# Side-chain edits in a minibinder against a y4mF-family transcriptional regulator

The target was a y4mF-family transcriptional regulator from an unclassified *Variovorax*.

Target sequence: MGRMNVNDAAAQARESEEFEASLLQDPEVRFGFDNYEMLKQIGAFLREMRKEGALSQEGLEAASGIGQAEISRLETGEMERGPSLLTLVRLAHAAGKRLVLGLEDLEGQTSEPRRVISL

Starting binder sequence: SVVERMVEKYVGKRMFALGVILMLLRNLPEIPEEADREKALELAEMFKALNENSSEEETRQFYVELFALAYKLYLQQKAAEAAEEEENN

Predicted starting complex, target first:
Amino acid sequence: MGRMNVNDAAAQARESEEFEASLLQDPEVRFGFDNYEMLKQIGAFLREMRKEGALSQEGLEAASGIGQAEISRLETGEMERGPSLLTLVRLAHAAGKRLVLGLEDLEGQTSEPRRVISL
Amino acid sequence: SVVERMVEKYVGKRMFALGVILMLLRNLPEIPEEADREKALELAEMFKALNENSSEEETRQFYVELFALAYKLYLQQKAAEAAEEEENN
């Protein structure tokens, strides 16, 4: 009575992927998934920014006034909600950077961003 | 298991869990078993109660139960679709 073997494990992995794909067809699930991916990207961006400024998380706290625990959660993307724009600006300024906002069309994302502003 | 794979990937991903909860609540009238409908409502309450002070075990248990219900309903829908396809062919 074999319970699991290599073929069964592969079949379960494929079934898990099919189940996940079915969930992601739902617009509410997809929105929650996309927010998670966006928060991970923002977190990686902030971590690299801090390291470019040669700051520890505690150093960034001292320079920005934003708690080290919050900075840690932002960098890992483990926040329930994304950071406010003001929080991002404060972190960037503390690291000696200026954020830039630009817009591009969702279709044909091949050209330079338009309506760029410096924050 | 499938459920375990989903939990390992999504535990703590609160926005994803919210999406699944909203999906379950929108489809509540289509859930055939009363116990499953009651479970979906219970999960919505558990979701609201979870916070940064919740234990890892309590948090993980929520995701286990969430995906167990969602997977059960998925299998039911998949079986219903297979039966309908066979009927039409």

Nothing was measured experimentally; all structures and effects on binding were predicted by a model.

## L75->I

Applied to the starting design, which served as the first parent, L75->I was predicted to be binding-neutral. L75, in binder helix 4, only grazed target E15, and isoleucine made no lasting contact. Rearranging a hydrophobic side chain at the margin of the interface apparently mattered little, and the edit was not kept.

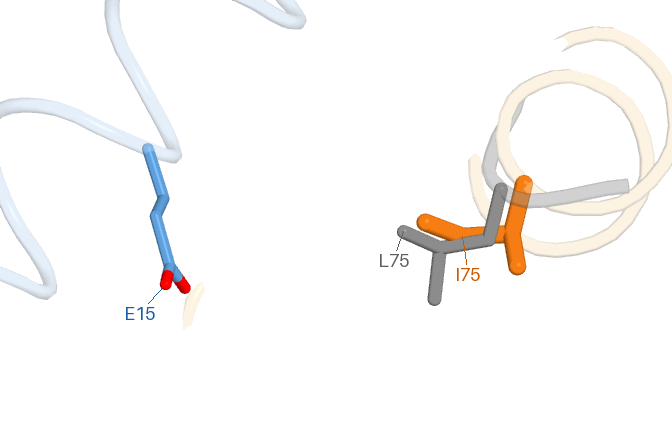
L75->I beside target E15, with the old side chain in gray, the new one in orange and the target residue in blue. Each close-up shows one of several predicted models, with close polar atoms joined by dashes; the discussion ignores those that don't recur across predictions.

## R5->L

After R5->L, the binder was expected to match the parent in affinity. R5, in binder helix 1, lay against target Q12, A13 and S16, while leucine retained Q12 and S16. Neither the positive charge nor the A13 contact seemed essential, but with nothing gained, the parent stood.

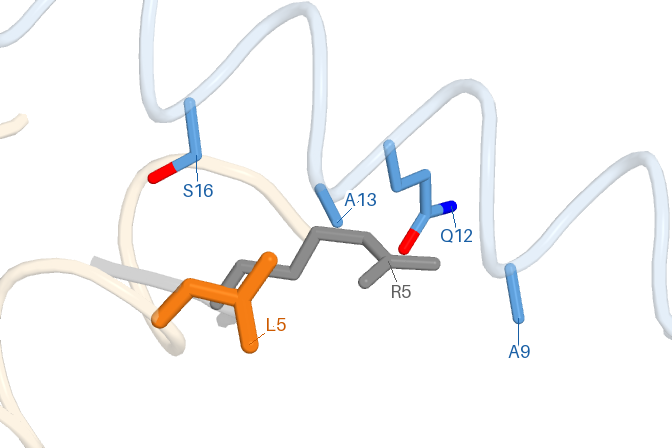
R5->L near target A9, Q12, A13 and S16.

## R5->M

The modeled complex suggested that R5->M did not change binding relative to the parent. Methionine, long and flexible like arginine but uncharged, covered the same target residues, Q12, A13 and S16. It plausibly stood in for the hydrocarbon stem of arginine. The edit was set aside.

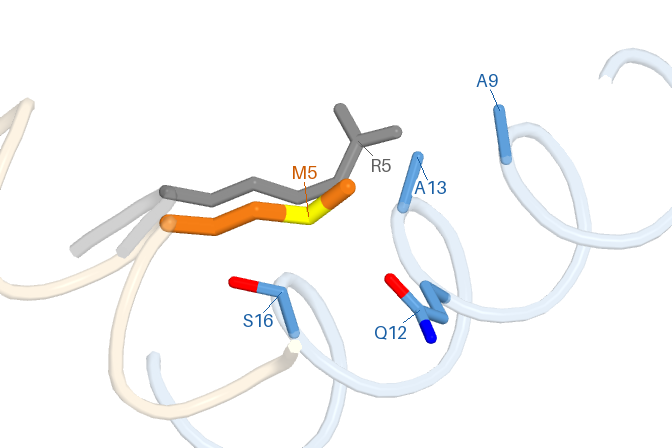
R5->M alongside target A9, Q12, A13 and S16.

## K13->A

With K13->A in place, predicted binding was stronger than for the parent. In the loop between binder helices 1 and 2, lysine and alanine both rested on target Y36, but after the edit binder M15 also reached that ring. A methyl group was enough to keep the contact, and removing the long, charged chain may have let nearby residues settle around the tyrosine. This variant became the parent.

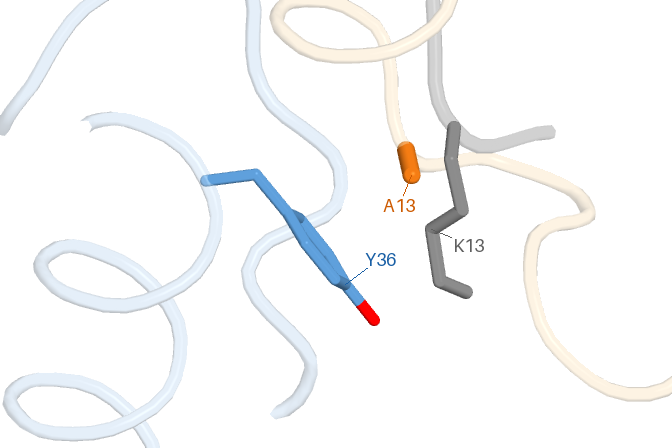
K13->A next to target Y36.

## R26->L/F67->V

Applied to the new parent, R26->L/F67->V was predicted to disfavor binding. R26, in binder helix 2, had formed a salt bridge with target D26, whereas leucine lay against target E28 with no way to complement its charge. In binder helix 4, F67 had brushed target F19 and L23, and valine brushed only F19. The lost salt bridge was a likely cause, although the smaller residue at 67 could also have contributed. Both edits were discarded.

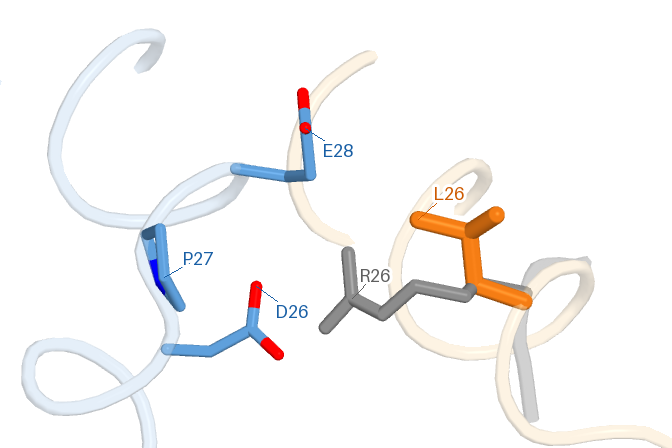
R26->L near target D26, P27 and E28.

## R14->M

After R14->M, computed affinity was on a par with the parent's. R14, in binder helix 2, lay along target M79 and E80 and formed a salt bridge with E80. Methionine preserved the packing without the bridge, suggesting that this charge pair added little net benefit. Arginine was retained.

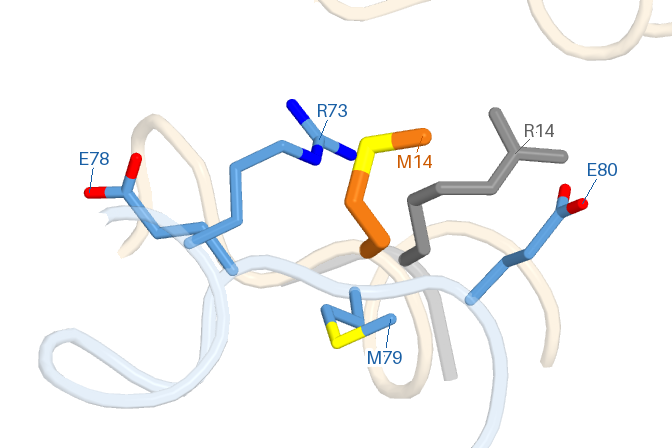
R14->M among target R73, E78, M79 and E80.

## M6->Q/Y10->E

Modeling suggested that M6->Q/Y10->E greatly loosened binding compared with the parent. In binder helix 1, M6 had contacted target F19 and E20, while Y10 had hydrogen-bonded to E20 and packed against E20, F33 and Y36. The variant could not be placed reliably on the target, so its contacts were unknown.

Polar replacements probably suited this aromatic surface poorly, and glutamate may also have been repelled by target E20. Neither edit was tested alone, and neither was kept.

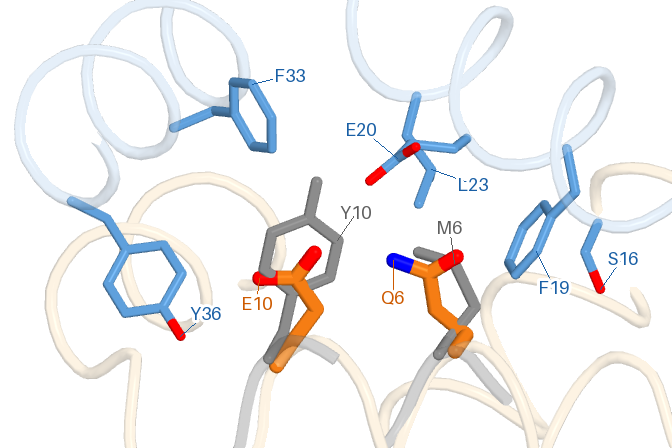
M6->Q/Y10->E with target S16, F19, E20, L23, F33 and Y36.

## L73->A

With L73->A in place, modeled binding was about the same as for the parent. Neither leucine nor alanine at this site in binder helix 4 touched the target consistently, which probably explained why the lost bulk was tolerated. The parent was unchanged.

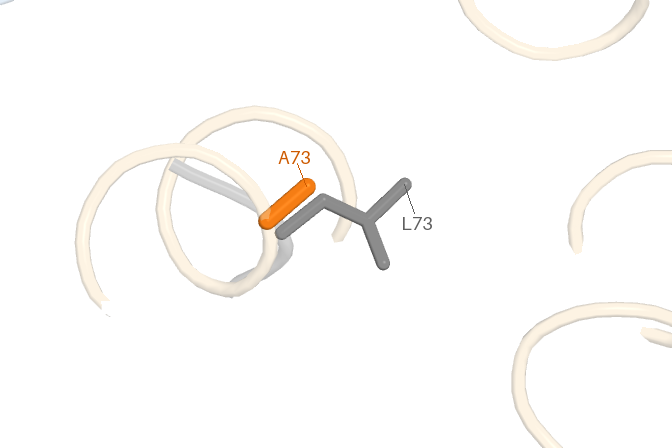
L73->A, with no target residue close enough to be drawn.

## M23->S/E52->I

Introduced into the parent, M23->S/E52->I was neutral for predicted binding. M23, in binder helix 2, had packed against target L23, D26 and V29; serine instead hydrogen-bonded to D26. At binder loop position 52, isoleucine rested on target R73, which glutamate had only skimmed. Binder M15 also lost contact with target G32. Gains and losses may have offset each other, and the pair was not adopted.

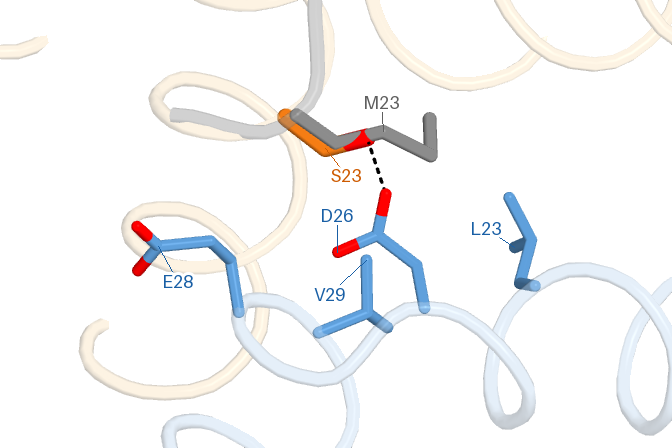
M23->S near target L23, D26, E28 and V29.

## E56->P

After E56->P, the binder showed predicted parity in affinity with the parent. Position 56, in binder helix 4, had no stable target contact before or after. Proline often disrupts helices but is more easily accommodated near their beginning, as may have happened here. The edit was not carried forward.

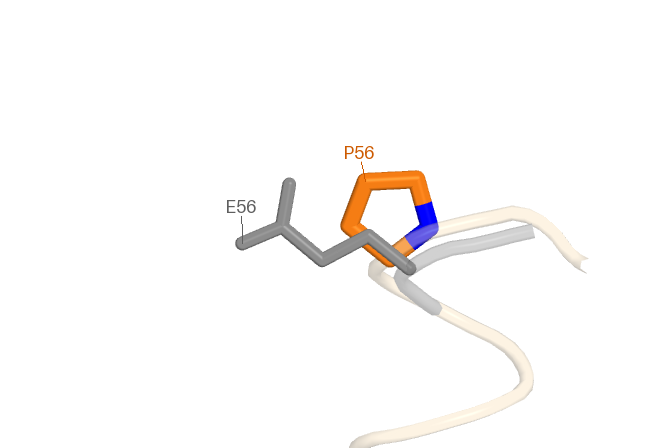
E56->P, with no target residue near enough to show.

## R5->Y

The modeled complex indicated that R5->Y left binding at the parent's level. In this parent, binder R5 hydrogen-bonded to the backbone of target A9 and contacted A13 and S16. Tyrosine kept S16 and donated a hydrogen bond to target E20, against which binder K9 now also packed. The new contacts seemingly did no more than replace the old, and the parent remained.

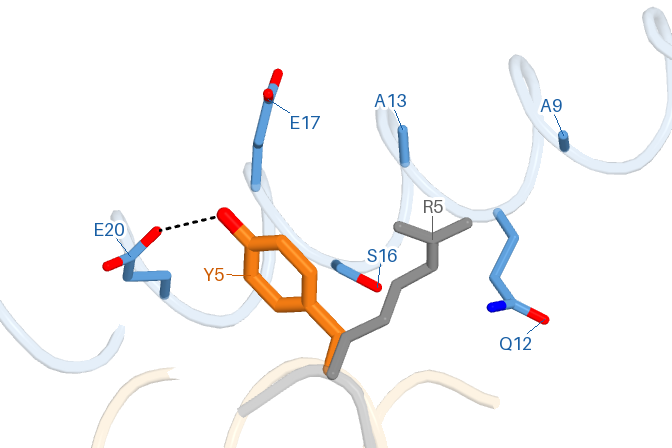
R5->Y with target A9, Q12, A13, S16, E17 and E20.

## V2->R/V20->W

With V2->R/V20->W in place, predicted binding was far weaker than for the parent. V2, in binder helix 1, had nestled against target E15, S16 and F19, and V20, in binder helix 2, against target V29. No trustworthy bound arrangement emerged for the variant. Much larger side chains may have crowded these sites, though the loss could not be assigned to either edit. Both valines were retained.

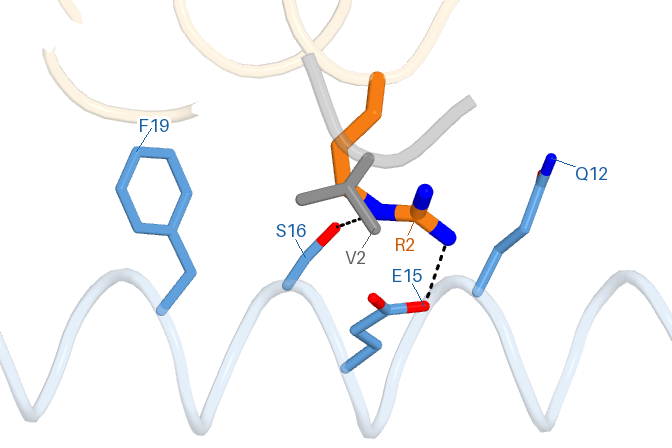
V2->R beside target Q12, E15, S16 and F19.

## R5->E

Applied to the parent, R5->E was computed to be binding-neutral. Glutamate gave up arginine's hydrogen bond to the target A9 backbone and its contact with A13, but packed against and hydrogen-bonded to target Q12 and S16. These neutral polar groups can partner either charge, which may explain why the reversal was tolerated. It was not kept.

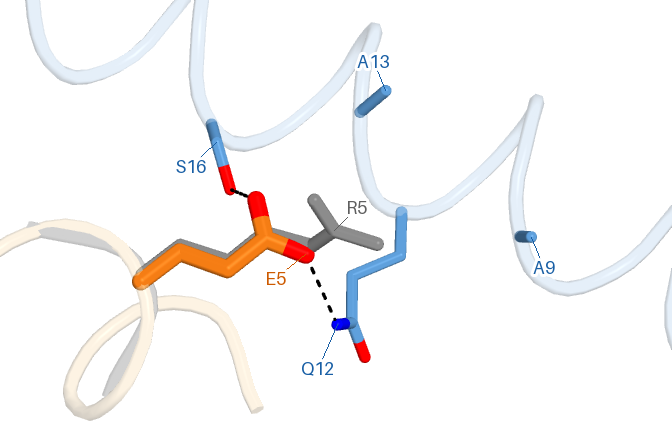
R5->E facing target A9, Q12, A13 and S16.

## Y71->N

After Y71->N, expected affinity remained level with the parent's. Y71, in binder helix 4, had hydrogen-bonded to target E15 and lain against E15 and F19. The shorter asparagine touched only F19, implying that the ring and its bond to E15 were dispensable. The parent kept its tyrosine.

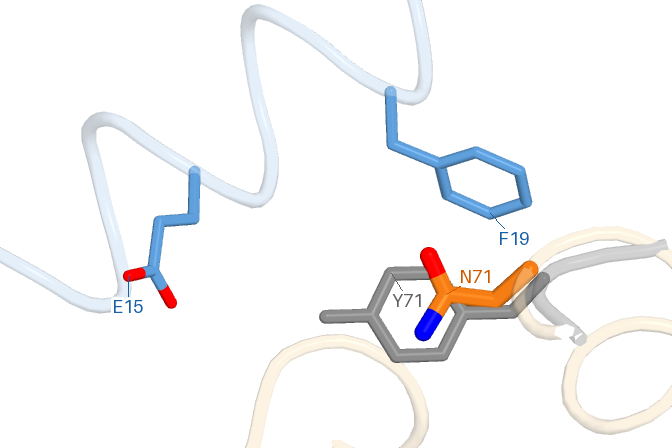
Y71->N next to target E15 and F19.

## R5->V

According to the modeled complex, R5->V neither tightened nor loosened binding relative to the parent. Valine contacted target Q12 and S16, giving up A13 and the hydrogen bond to A9. Even a short, branched side chain thus appeared adequate against this stretch of target helix. The edit was set aside.

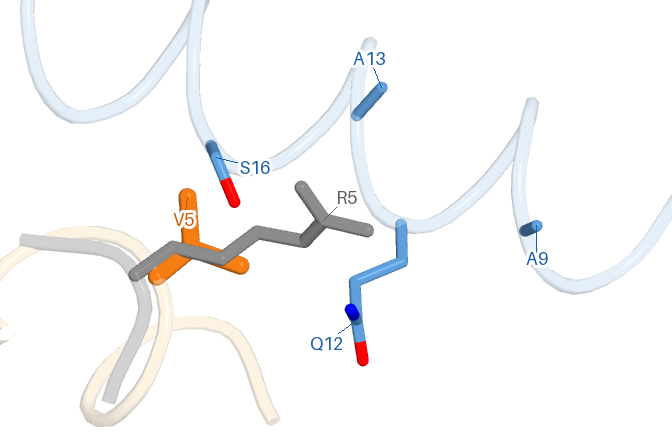
R5->V near target A9, Q12, A13 and S16.

## R5->L/E52->K

With R5->L/E52->K in place, computed binding was much the same as for the parent. Leucine again met target Q12 and S16, without arginine's bond to A9. In the binder loop, K52 lay against target R73, which E52 had scarcely reached. Bringing like charges together carried no evident penalty, perhaps because both flexible chains could turn their tips toward solvent. Neither edit was adopted.

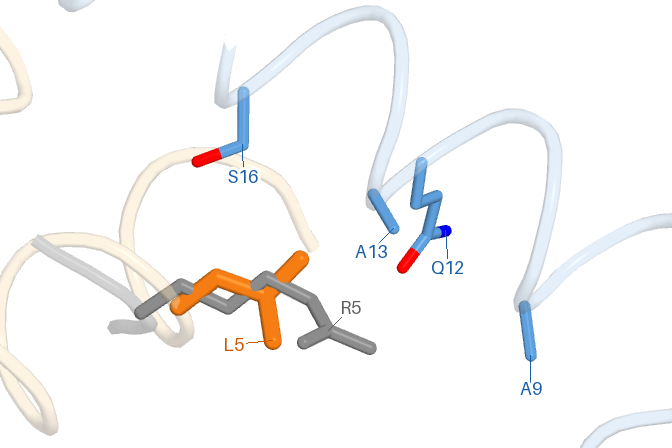
R5->L beside target A9, Q12, A13 and S16.

## L22->K/N27->R

Applied to the parent, L22->K/N27->R was predicted to favor binding. Both sites lay in binder helix 2. Lysine kept leucine's contact with target E28, and R27 formed a salt bridge with target D26 where asparagine had made no persistent contact. Binder M15 also gained a contact with target L39.

Added positive charge plausibly complemented the acidic D26 and E28 patch, consistent with the earlier setback when binder R26 was among the residues replaced. The separate contributions of the edits were not resolved, and both passed into the new parent.

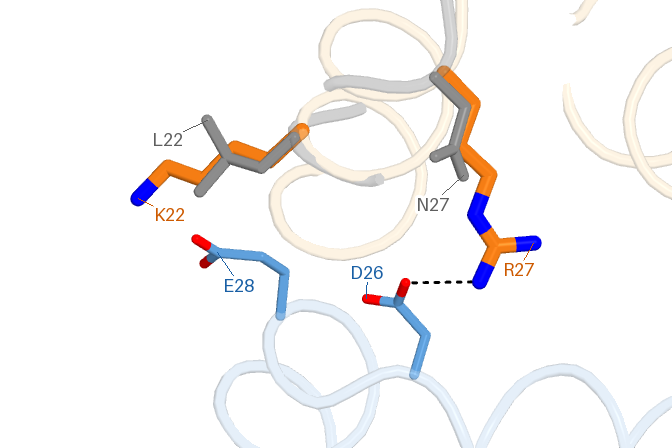
L22->K/N27->R facing target D26 and E28.

## M15->A

After M15->A, the binder showed a predicted gain in affinity over that parent. M15, in binder helix 2, had contacted target N35, L39 and E80, whereas alanine sat against N35 and Y36. Binder F16 gained a backbone-to-backbone hydrogen bond with target G32, and binder L18 came to rest on target E80. Despite its own contacts, methionine may have acted as a spacer that kept the helices from seating closely. The edit was kept.

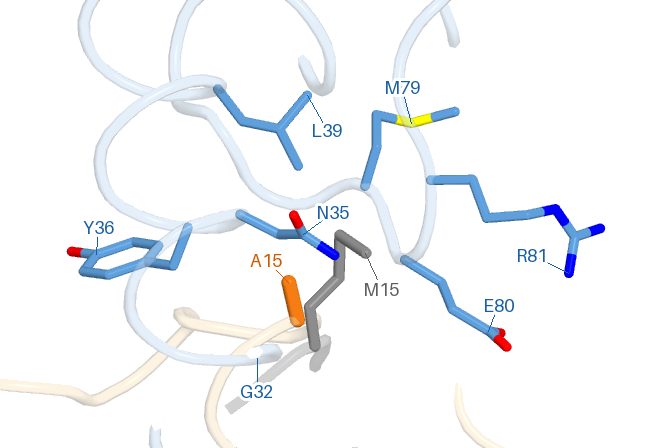
M15->A among target G32, N35, Y36, L39, M79, E80 and R81.

## The resulting design and the target's preferences

The best design carried K13->A/M15->A/L22->K/N27->R. It was predicted to bind far better than the starting design, and its interface was modeled with confidence.

Final binder sequence: SVVERMVEKYVGARAFALGVIKMLLRRLPEIPEEADREKALELAEMFKALNENSSEEETRQFYVELFALAYKLYLQQKAAEAAEEEENN

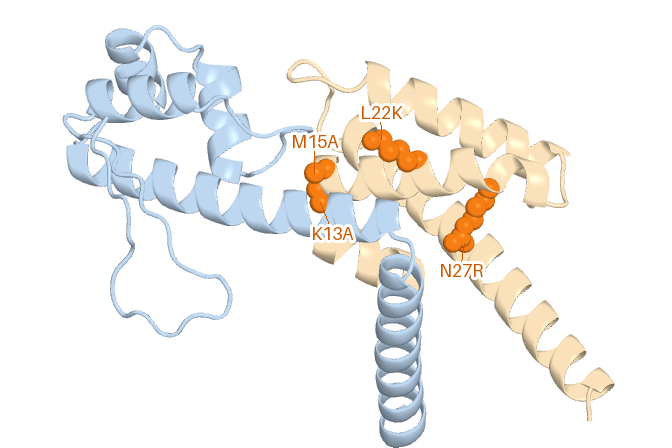
The final complex, with the target in pale blue, the binder in pale orange and the side chains that differ from the start as orange spheres.

The predictions favored a hydrophobic center fitted to target F19, L23, V29, F33 and Y36. Binder V2, M6, A70, Y71 and Y74 gathered around F19, while binder F16, V20 and M23 covered V29. Binder Y10 combined aromatic packing against target F33 and Y36 with a hydrogen bond to E20. The largest predicted losses followed paired edits that put polar or acidic residues at binder positions 6 and 10, or bulky ones at 2 and 20, making these the combinations to avoid.

Around this center, the predictions favored small side chains at binder positions 13 and 15, facing target Y36, where each alanine helped in its own step. They also favored basic residues across binder positions 22, 26 and 27, opposite target D26 and E28, although that evidence came only from paired edits.

Binder position 5 accepted aliphatic, aromatic and acidic replacements, and the edits tried at 14, 23, 52, 56, 71, 73 and 75 made little net difference. Overall, predicted binding was best served by preserving the fit of the hydrophobic center, trimming bulk beside target Y36 and meeting the D26 and E28 patch with positive charge.